Designing a minibinder for a Mesorhizobium HEPN domain protein

A tyrosine, with its broad aromatic ring and polar tip, sits among serines, alanines and asparagines on one helix of our target, a HEPN domain-containing protein from an unclassified Mesorhizobium.

The target sequence, which may be one domain of the protein: MDGNSRKSILLSAASYFENALANIVEEFARNSSANTMVGDLIKARVISRQYQTWFDWDKNNANKFYQMFGDVFREHMTSLVRNRVQFDEAAKAFLEIGRDRNRLVHQDFGSFTVEKTTSEIYDQYKKARGFVEMVERELDYCCSKATTRGL

The starting minibinder, 66 residues long: HSRRRRRRRLRAGSNNHRRRRRRLLRKMQKLFDKVFKSLDSDDSSSDEEDIQRFKKLLKEVLKFFR

Predicted complex (target, then binder):
């Protein structure tokens, strides 16, 4: 397994996560209001070209991202992550892939060395995927509670 | 109280688009898992083909999300 293949896979994983999270946030916004203008506003001002601002990539937590949805959601996610090691590890793995992507974009691609083996990258990808799945599940749960009023 | 009749058609089209988007993301996830498993083996020719298919699928997914 050569280093360029590992770099390419890391960039692809980061791109996949960006699109998956952008989709999750857009779906949350559009499912939360019958007025399509709300979804359009959120897409235009929160999602488009804003993904990198959703996270503090130098931290080991995603609290900046949770805060985008308000104090109640941030406290919910902080408690969940604090009480479950697997969710804490998922957030850390996701942020590390984002940091690796940022190094690859900002540094000479050929000079950046991926120290991880292919197996370690796969393990990290699986954990990071768990973060994306957790975000989707917890936003769907909160949306489902609000939807109960509209059934 | 025909509040949903015309909105229902627009909403149905939007829901179909979003359902297709979710299916493409799941397909991408499965292919990505296959690429990682292939790269963890000693078969380098299979690795390159899977990487190229993954890159093509990612381009298709990105066009869909525009």
């Amino acid at each position: 397994m050569d280093g360029n293949s590992r770099k390419s896979i890391l960039l692809s994983a980061a791109s996949y996560f960006e699109n998956a999270l952008a989709n999750i946030v857009e779906e949350f916004a559009r499912n939360s209001s019958a007025n399509t203008m709300v979804g359009d506003l959120i897409k235009a001002r929160v999602i488009s070209r804003q993904y990198q601002t959703w996270f503090d990539w130098d931290k080991n937590n995603a609290n900046k991202f949770y805060q985008m949805f308000g104090d109640v959601f941030r406290e919910h996610m902080t408690s969940l992550v604090r009480n479950r090691v697997q969710f804490d590890e998922a957030a850390k793995a996701f942020l590390e892939i984002g940091r690796d992507r940022n190094r690859l974009v900002h540094q000479d691609f050929g000079s950046f060395t991926v120290e991880k083996t292919t197996s370690e990258i796969y393990d990290q990808y699986k954990k990071a995927r768990g973060f994306v799945e957790m975000v989707e599940r917890e936003l769907d749960y909160c949306c489902s509670k609000a939807t109960t009023r509209g059934l | 109280h025909s509040r949903r009749r015309r909105r229902r058609r627009l909403r149905a089209g939007s829901n179909n688009h979003r359902r297709r988007r979710r299916r493409l993301l799941r397909k991408m996830q499965k292919l990505f898992d296959k690429v990682f498993k292939s790269l963890d083996s000693d078969d380098s020719s299979s690795d390159e083909e899977d990487i190229q298919r993954f890159k093509k699928l990612l381009k298709e997914v990105l066009k869909f999300f525009r």

None of these binders has been made or assayed, so every structure and outcome here is a prediction. The starting design has no dependable placement on the target. Each trial makes one replacement in the current lead, meaning the best design so far.

Trial 1. What does R21K, in the binder's first helix, do? Prediction: The replacement is harmless but brings no gain. Arginine and lysine are both long and positive, and the binder finds no clear position with either. The starting design remains the current lead.

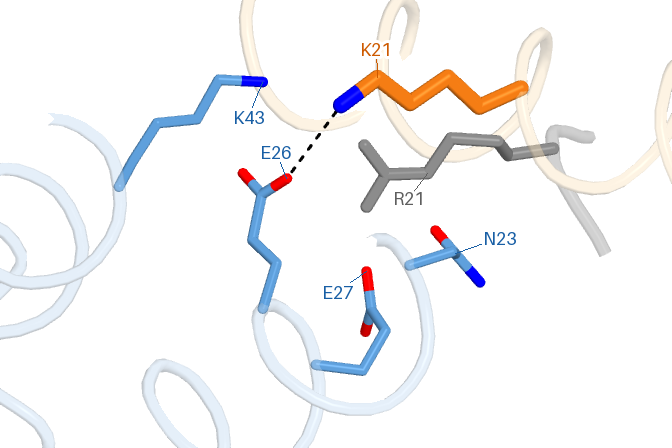
R21K with target residues N23, E26, E27 and K43, showing the old side chain in gray, the new one in orange and the target's residues in blue. Here and below, any dashes link polar atoms that lie close in one sampled model; the text follows the consensus of the predictions, so the two can differ.

Trial 2. How does L39F, farther along the same helix, fare? Prediction: It performs about the same in silico. With either leucine or the larger phenylalanine, the binder's placement is uncertain, so there are no contacts to compare. L39 stays.

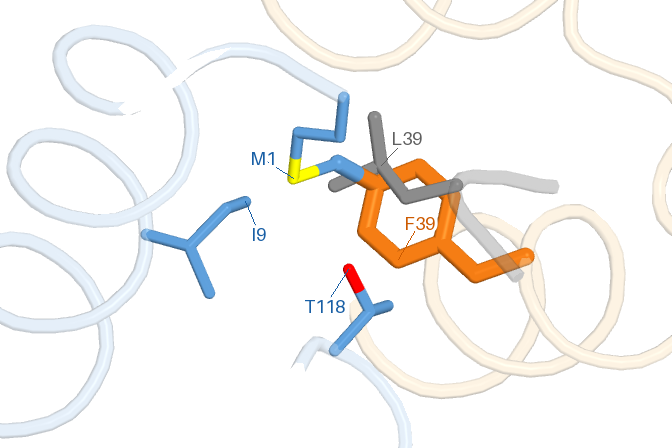
L39F beside target residues M1, I9 and T118.

Trial 3. What happens with F32L, also in the first helix? Prediction: It outperforms the starting design by a wide margin in silico. The binder now takes a well-defined position, with L32 nestled against the target's S12, A13, Y16 and Y125. Leucine is still hydrophobic but smaller, and it plausibly fits a space between the tyrosines that cannot accommodate a rigid ring. F32L is carried forward.

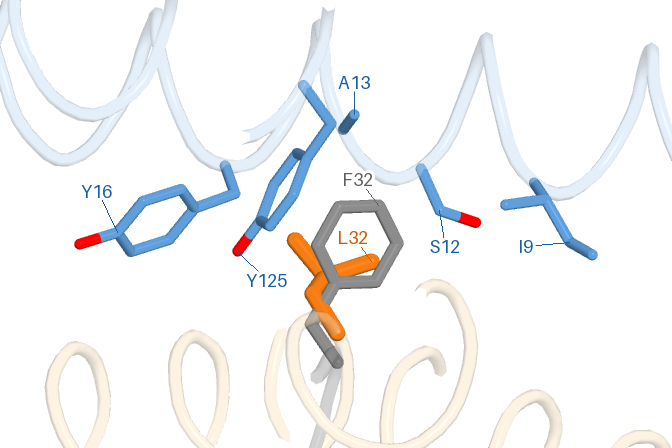
F32L among target residues I9, S12, A13, Y16 and Y125.

Trial 4. What comes of K55S, in the second helix? Prediction: This one is harmless, with no advantage. The lysine only grazes the target's S8, and serine makes no lasting contact, so there seems little to lose. The current lead keeps K55.

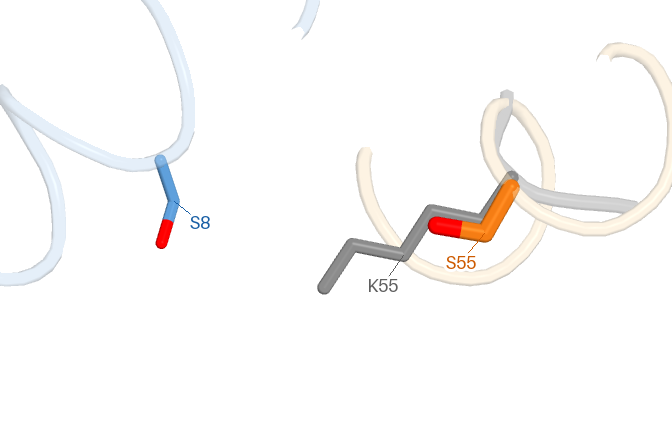
K55S next to target residue S8.

Trial 5. How about I51V, one turn earlier? Prediction: The variant underperforms in silico. I51 rests against the target's I9, whereas valine, one carbon smaller, merely brushes S8. The binder's L32 also loses contact with target S12, although its K55 gains a hydrogen bond to S8. Isoleucine's extra reach probably helps cover the hydrophobic I9, and it is retained.

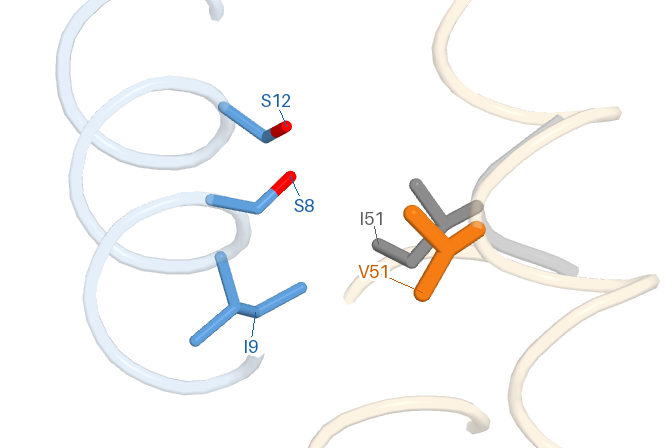
I51V with target residues S8, I9 and S12.

Trial 6. What is the effect of L25N, in the first helix? Prediction: It is very harmful. L25 lies against the target's Y16, N19, A20 and N23, and with asparagine the binder no longer has a reliable placement. The two side chains are similar in size, which suggests that a polar amide cannot supply the nonpolar packing this spot needs.

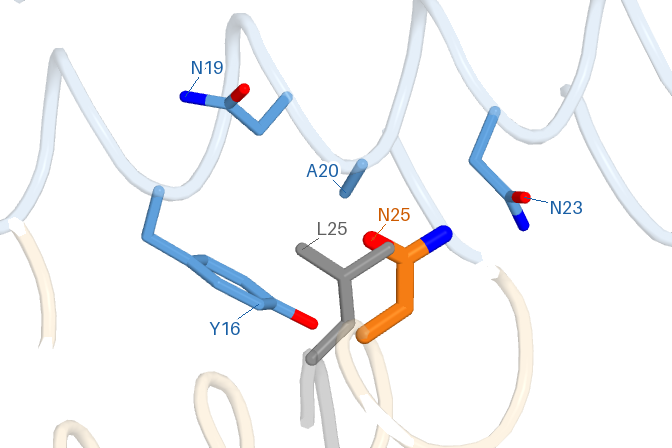
L25N, laid onto the earlier design's pose, with target residues Y16, N19, A20 and N23.

Trial 7. Where does D33E, in the first helix, leave the design? Prediction: It is about level with the current lead. Both acids touch and hydrogen-bond to the target's Y125 and form a salt bridge with R129, which may explain the tolerance. Elsewhere, binder R18 gains a hydrogen bond to target N31, while binder Q29, F36 and D40 lose some packing. D33 stays.

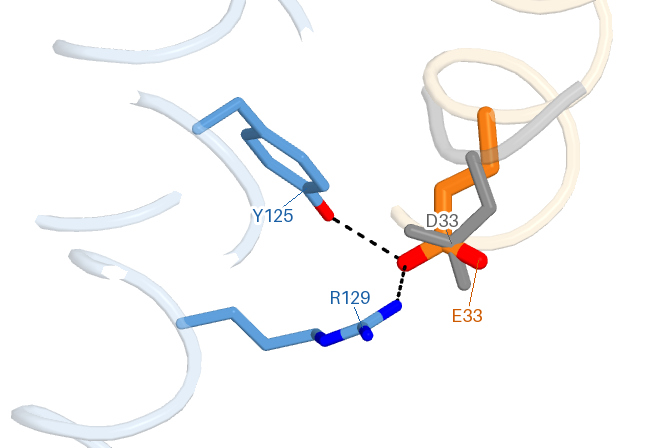
D33E alongside target residues Y125 and R129.

Trial 8. What does L25F do? Prediction: It underperforms severely in silico. Leucine's contacts with the target's Y16, N19, A20 and N23 again give way to an uncertain placement. Phenylalanine is hydrophobic too, but its ring is probably too bulky. Taken with L25N, this suggests that both shape and nonpolar character matter here.

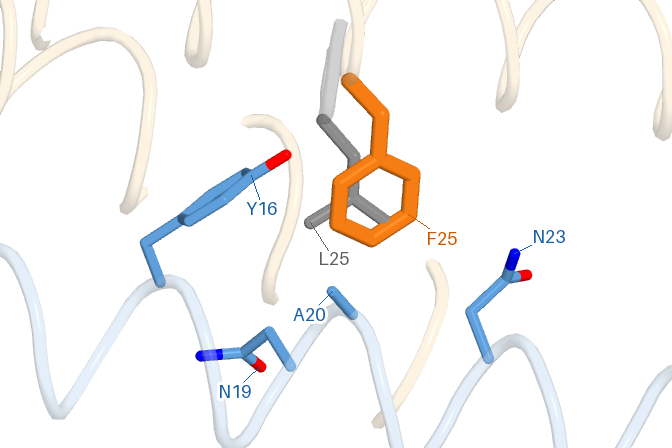
L25F with target residues Y16, N19, A20 and N23.

Trial 9. How does R18E, a charge reversal in the first helix, turn out? Prediction: The replacement is harmful. R18 lies against the target's E27 and R30 and forms a salt bridge with E27, despite sharing R30's positive charge. Glutamate loses these contacts and puts a negative charge near E27, which likely repels it. A new contact between binder F65 and target N23 does not make up the difference.

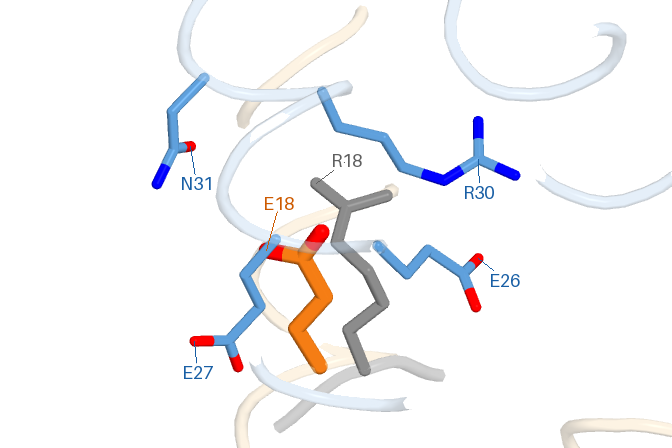
R18E near target residues E26, E27, R30 and N31.

Trial 10. What follows from K37V, late in the first helix? Prediction: The design underperforms in silico. Both side chains touch the target's Y122, so that contact does not explain the result. Nearby, binder D33, F36 and D40 lose their packing against target Y125, A13 and Y122, respectively. Valine branches close to the backbone and suits helices poorly, so it may unsettle this stretch.

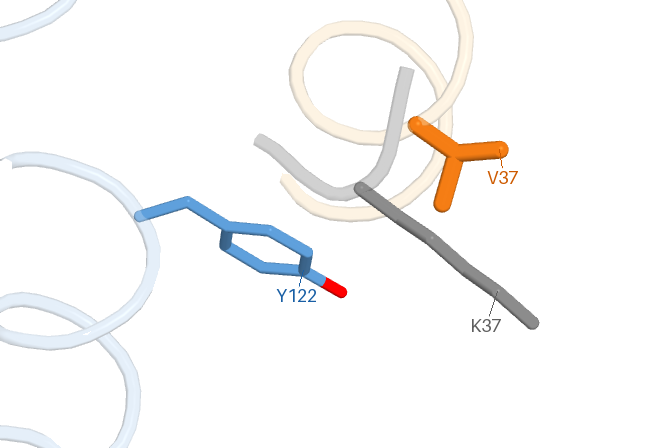
K37V beside target residue Y122.

Trial 11. What about R18H? Prediction: Histidine is harmful here. It sits against the target's E26 and E27, but lacks arginine's salt bridge to E27 and its contact with R30. Being shorter and mostly uncharged at neutral pH, it is probably a poorer partner for this acidic patch.

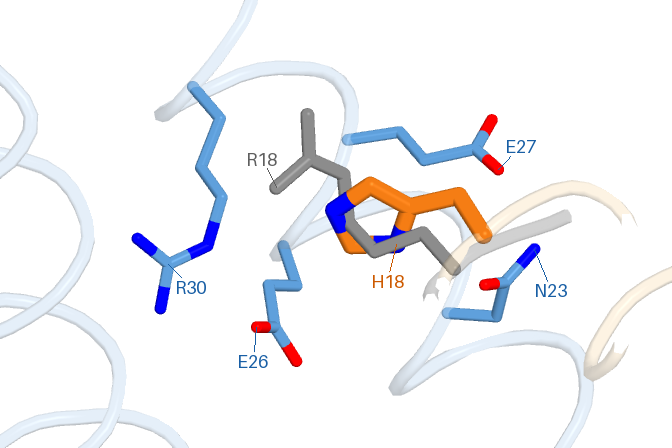
R18H with target residues N23, E26, E27 and R30.

Trial 12. And how does R18K compare? Prediction: It underperforms the current lead in silico. Lysine hydrogen-bonds to the target's N31 but loses the E27 salt bridge and the packing against E27 and R30. Binder D33 and F36 also lose some packing, while F65 gains contact with target N23. Positive charge alone seems insufficient, and the replacements at this position together point to arginine's reach and broad guanidinium group. R18 stays.

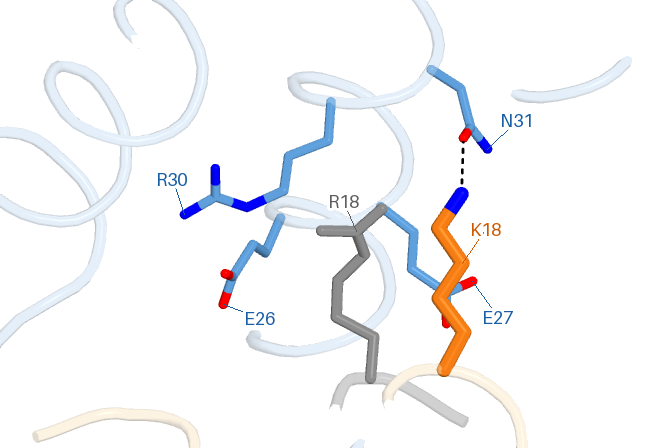
R18K near target residues E26, E27, R30 and N31.

Trial 13. What does V61H, late in the second helix, do? Prediction: The replacement is helpful. Valine simply leans on the target's N19, while histidine keeps that contact and adds a hydrogen bond. A polar ring plausibly suits the asparagine's amide better. Elsewhere, binder R18 gains a hydrogen bond to target N31, and binder F64 loses a backbone hydrogen bond to target K43. V61H joins F32L in the current lead.

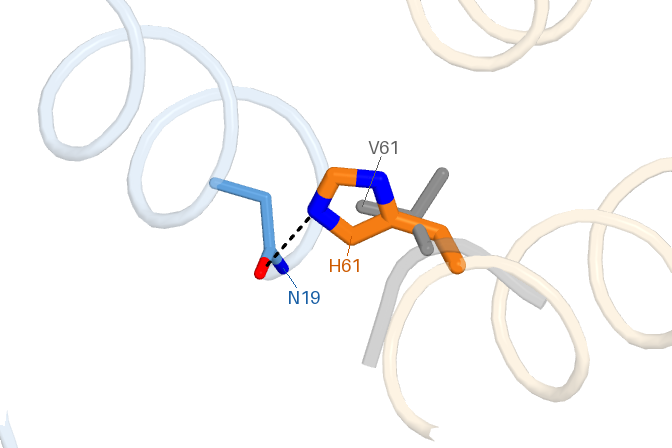
V61H next to target residue N19.

Trial 14. How does the design respond to R21L? Prediction: The change is harmless, though no improvement. R21 touches and hydrogen-bonds to the target's N23 and forms salt bridges with E26 and E27, whereas leucine hardly reaches N23. The loss may be offset by removing a positive charge near target K43, which binder F65 now contacts. Exposed salt bridges can also be worth little, because water competes for the charges. R21 is kept.

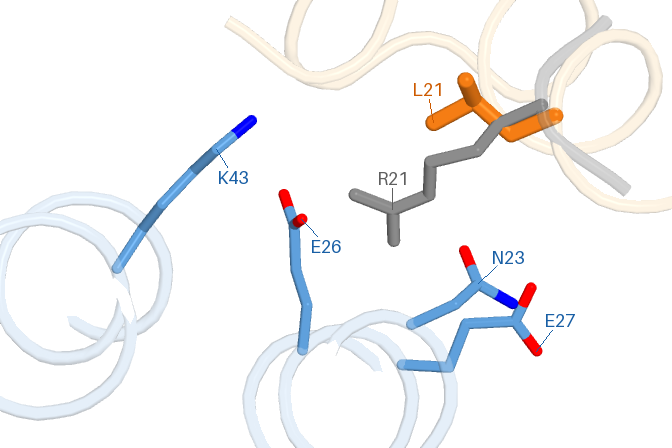
R21L with target residues N23, E26, E27 and K43.

Trial 15. What is the result of K37E? Prediction: It roughly matches the current lead in silico. Glutamate touches the target's Y122, as lysine does. Nearby, a hydrogen bond to target T118 passes from binder L39 to D40, L39 gains contact with target I121, and D40 leaves target S119 and Y122. Since either charge is tolerated and valine is not, a long, helix-friendly side chain may be what counts. K37 stays.

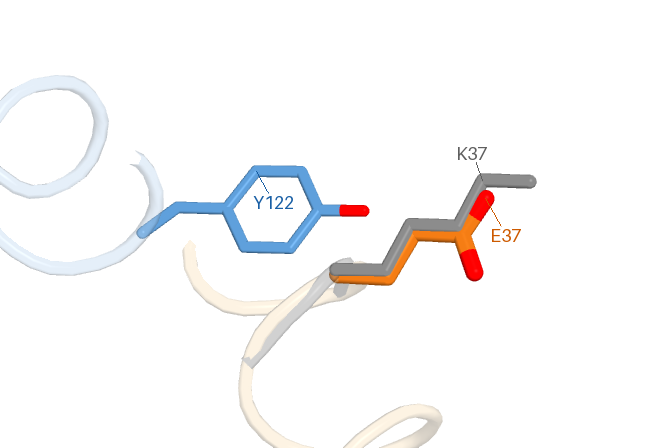
K37E beside target residue Y122.

Trial 16. What happens with L39S? Prediction: Serine is harmful at this position. L39 lies against the target's M1 and I9 and makes a backbone hydrogen bond to T118. Serine touches M1 and T118 but loses both I9 and that bond, and binder R18 and D40 lose packing too. A small polar side chain probably covers this hydrophobic patch too poorly.

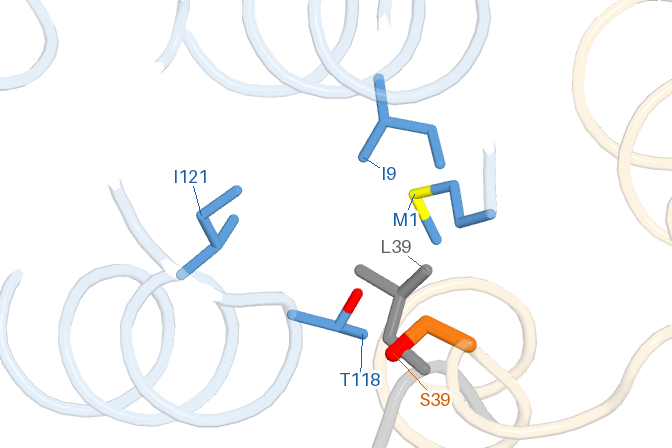
L39S among target residues M1, I9, T118 and I121.

The best design overall comes from trial 13 and carries F32L and V61H. It far outperforms the start in silico, and its interface is predicted with confidence.

Its sequence: HSRRRRRRRLRAGSNNHRRRRRRLLRKMQKLLDKVFKSLDSDDSSSDEEDIQRFKKLLKEHLKFFR

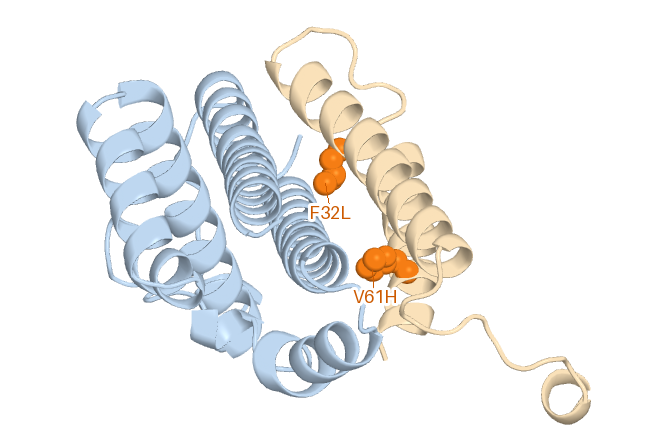
The whole final complex, with the target in pale blue, the binder in pale orange and the side chains from F32L and V61H as orange spheres.

So what does this target want from a binder? The predictions favor, above all, a helix with hydrophobic side chains of the proper size around the target's Y16. Leucine is preferred at binder positions 25 and 32, where phenylalanine does far worse, as does asparagine at 25. Farther along, binder L39 and I51 cover the target's I9, and shrinking them to serine and valine, respectively, is predicted to be harmful. Binder M28, V35, F36 and F54 complete the modelled hydrophobic face, though no trial tests them.

Around that core, the predictions favor particular polar partners: arginine at binder position 18 for the target's E27, histidine at 61 for a hydrogen bond to N19, and either acid at 33 for Y125 and R129. Binder positions 21 and 55 tolerate the replacements tried, and 37 accepts a long side chain of either charge. At these edge positions, the choices to avoid are valine at 37 and glutamate, histidine or even lysine at 18, all of which underperform in silico.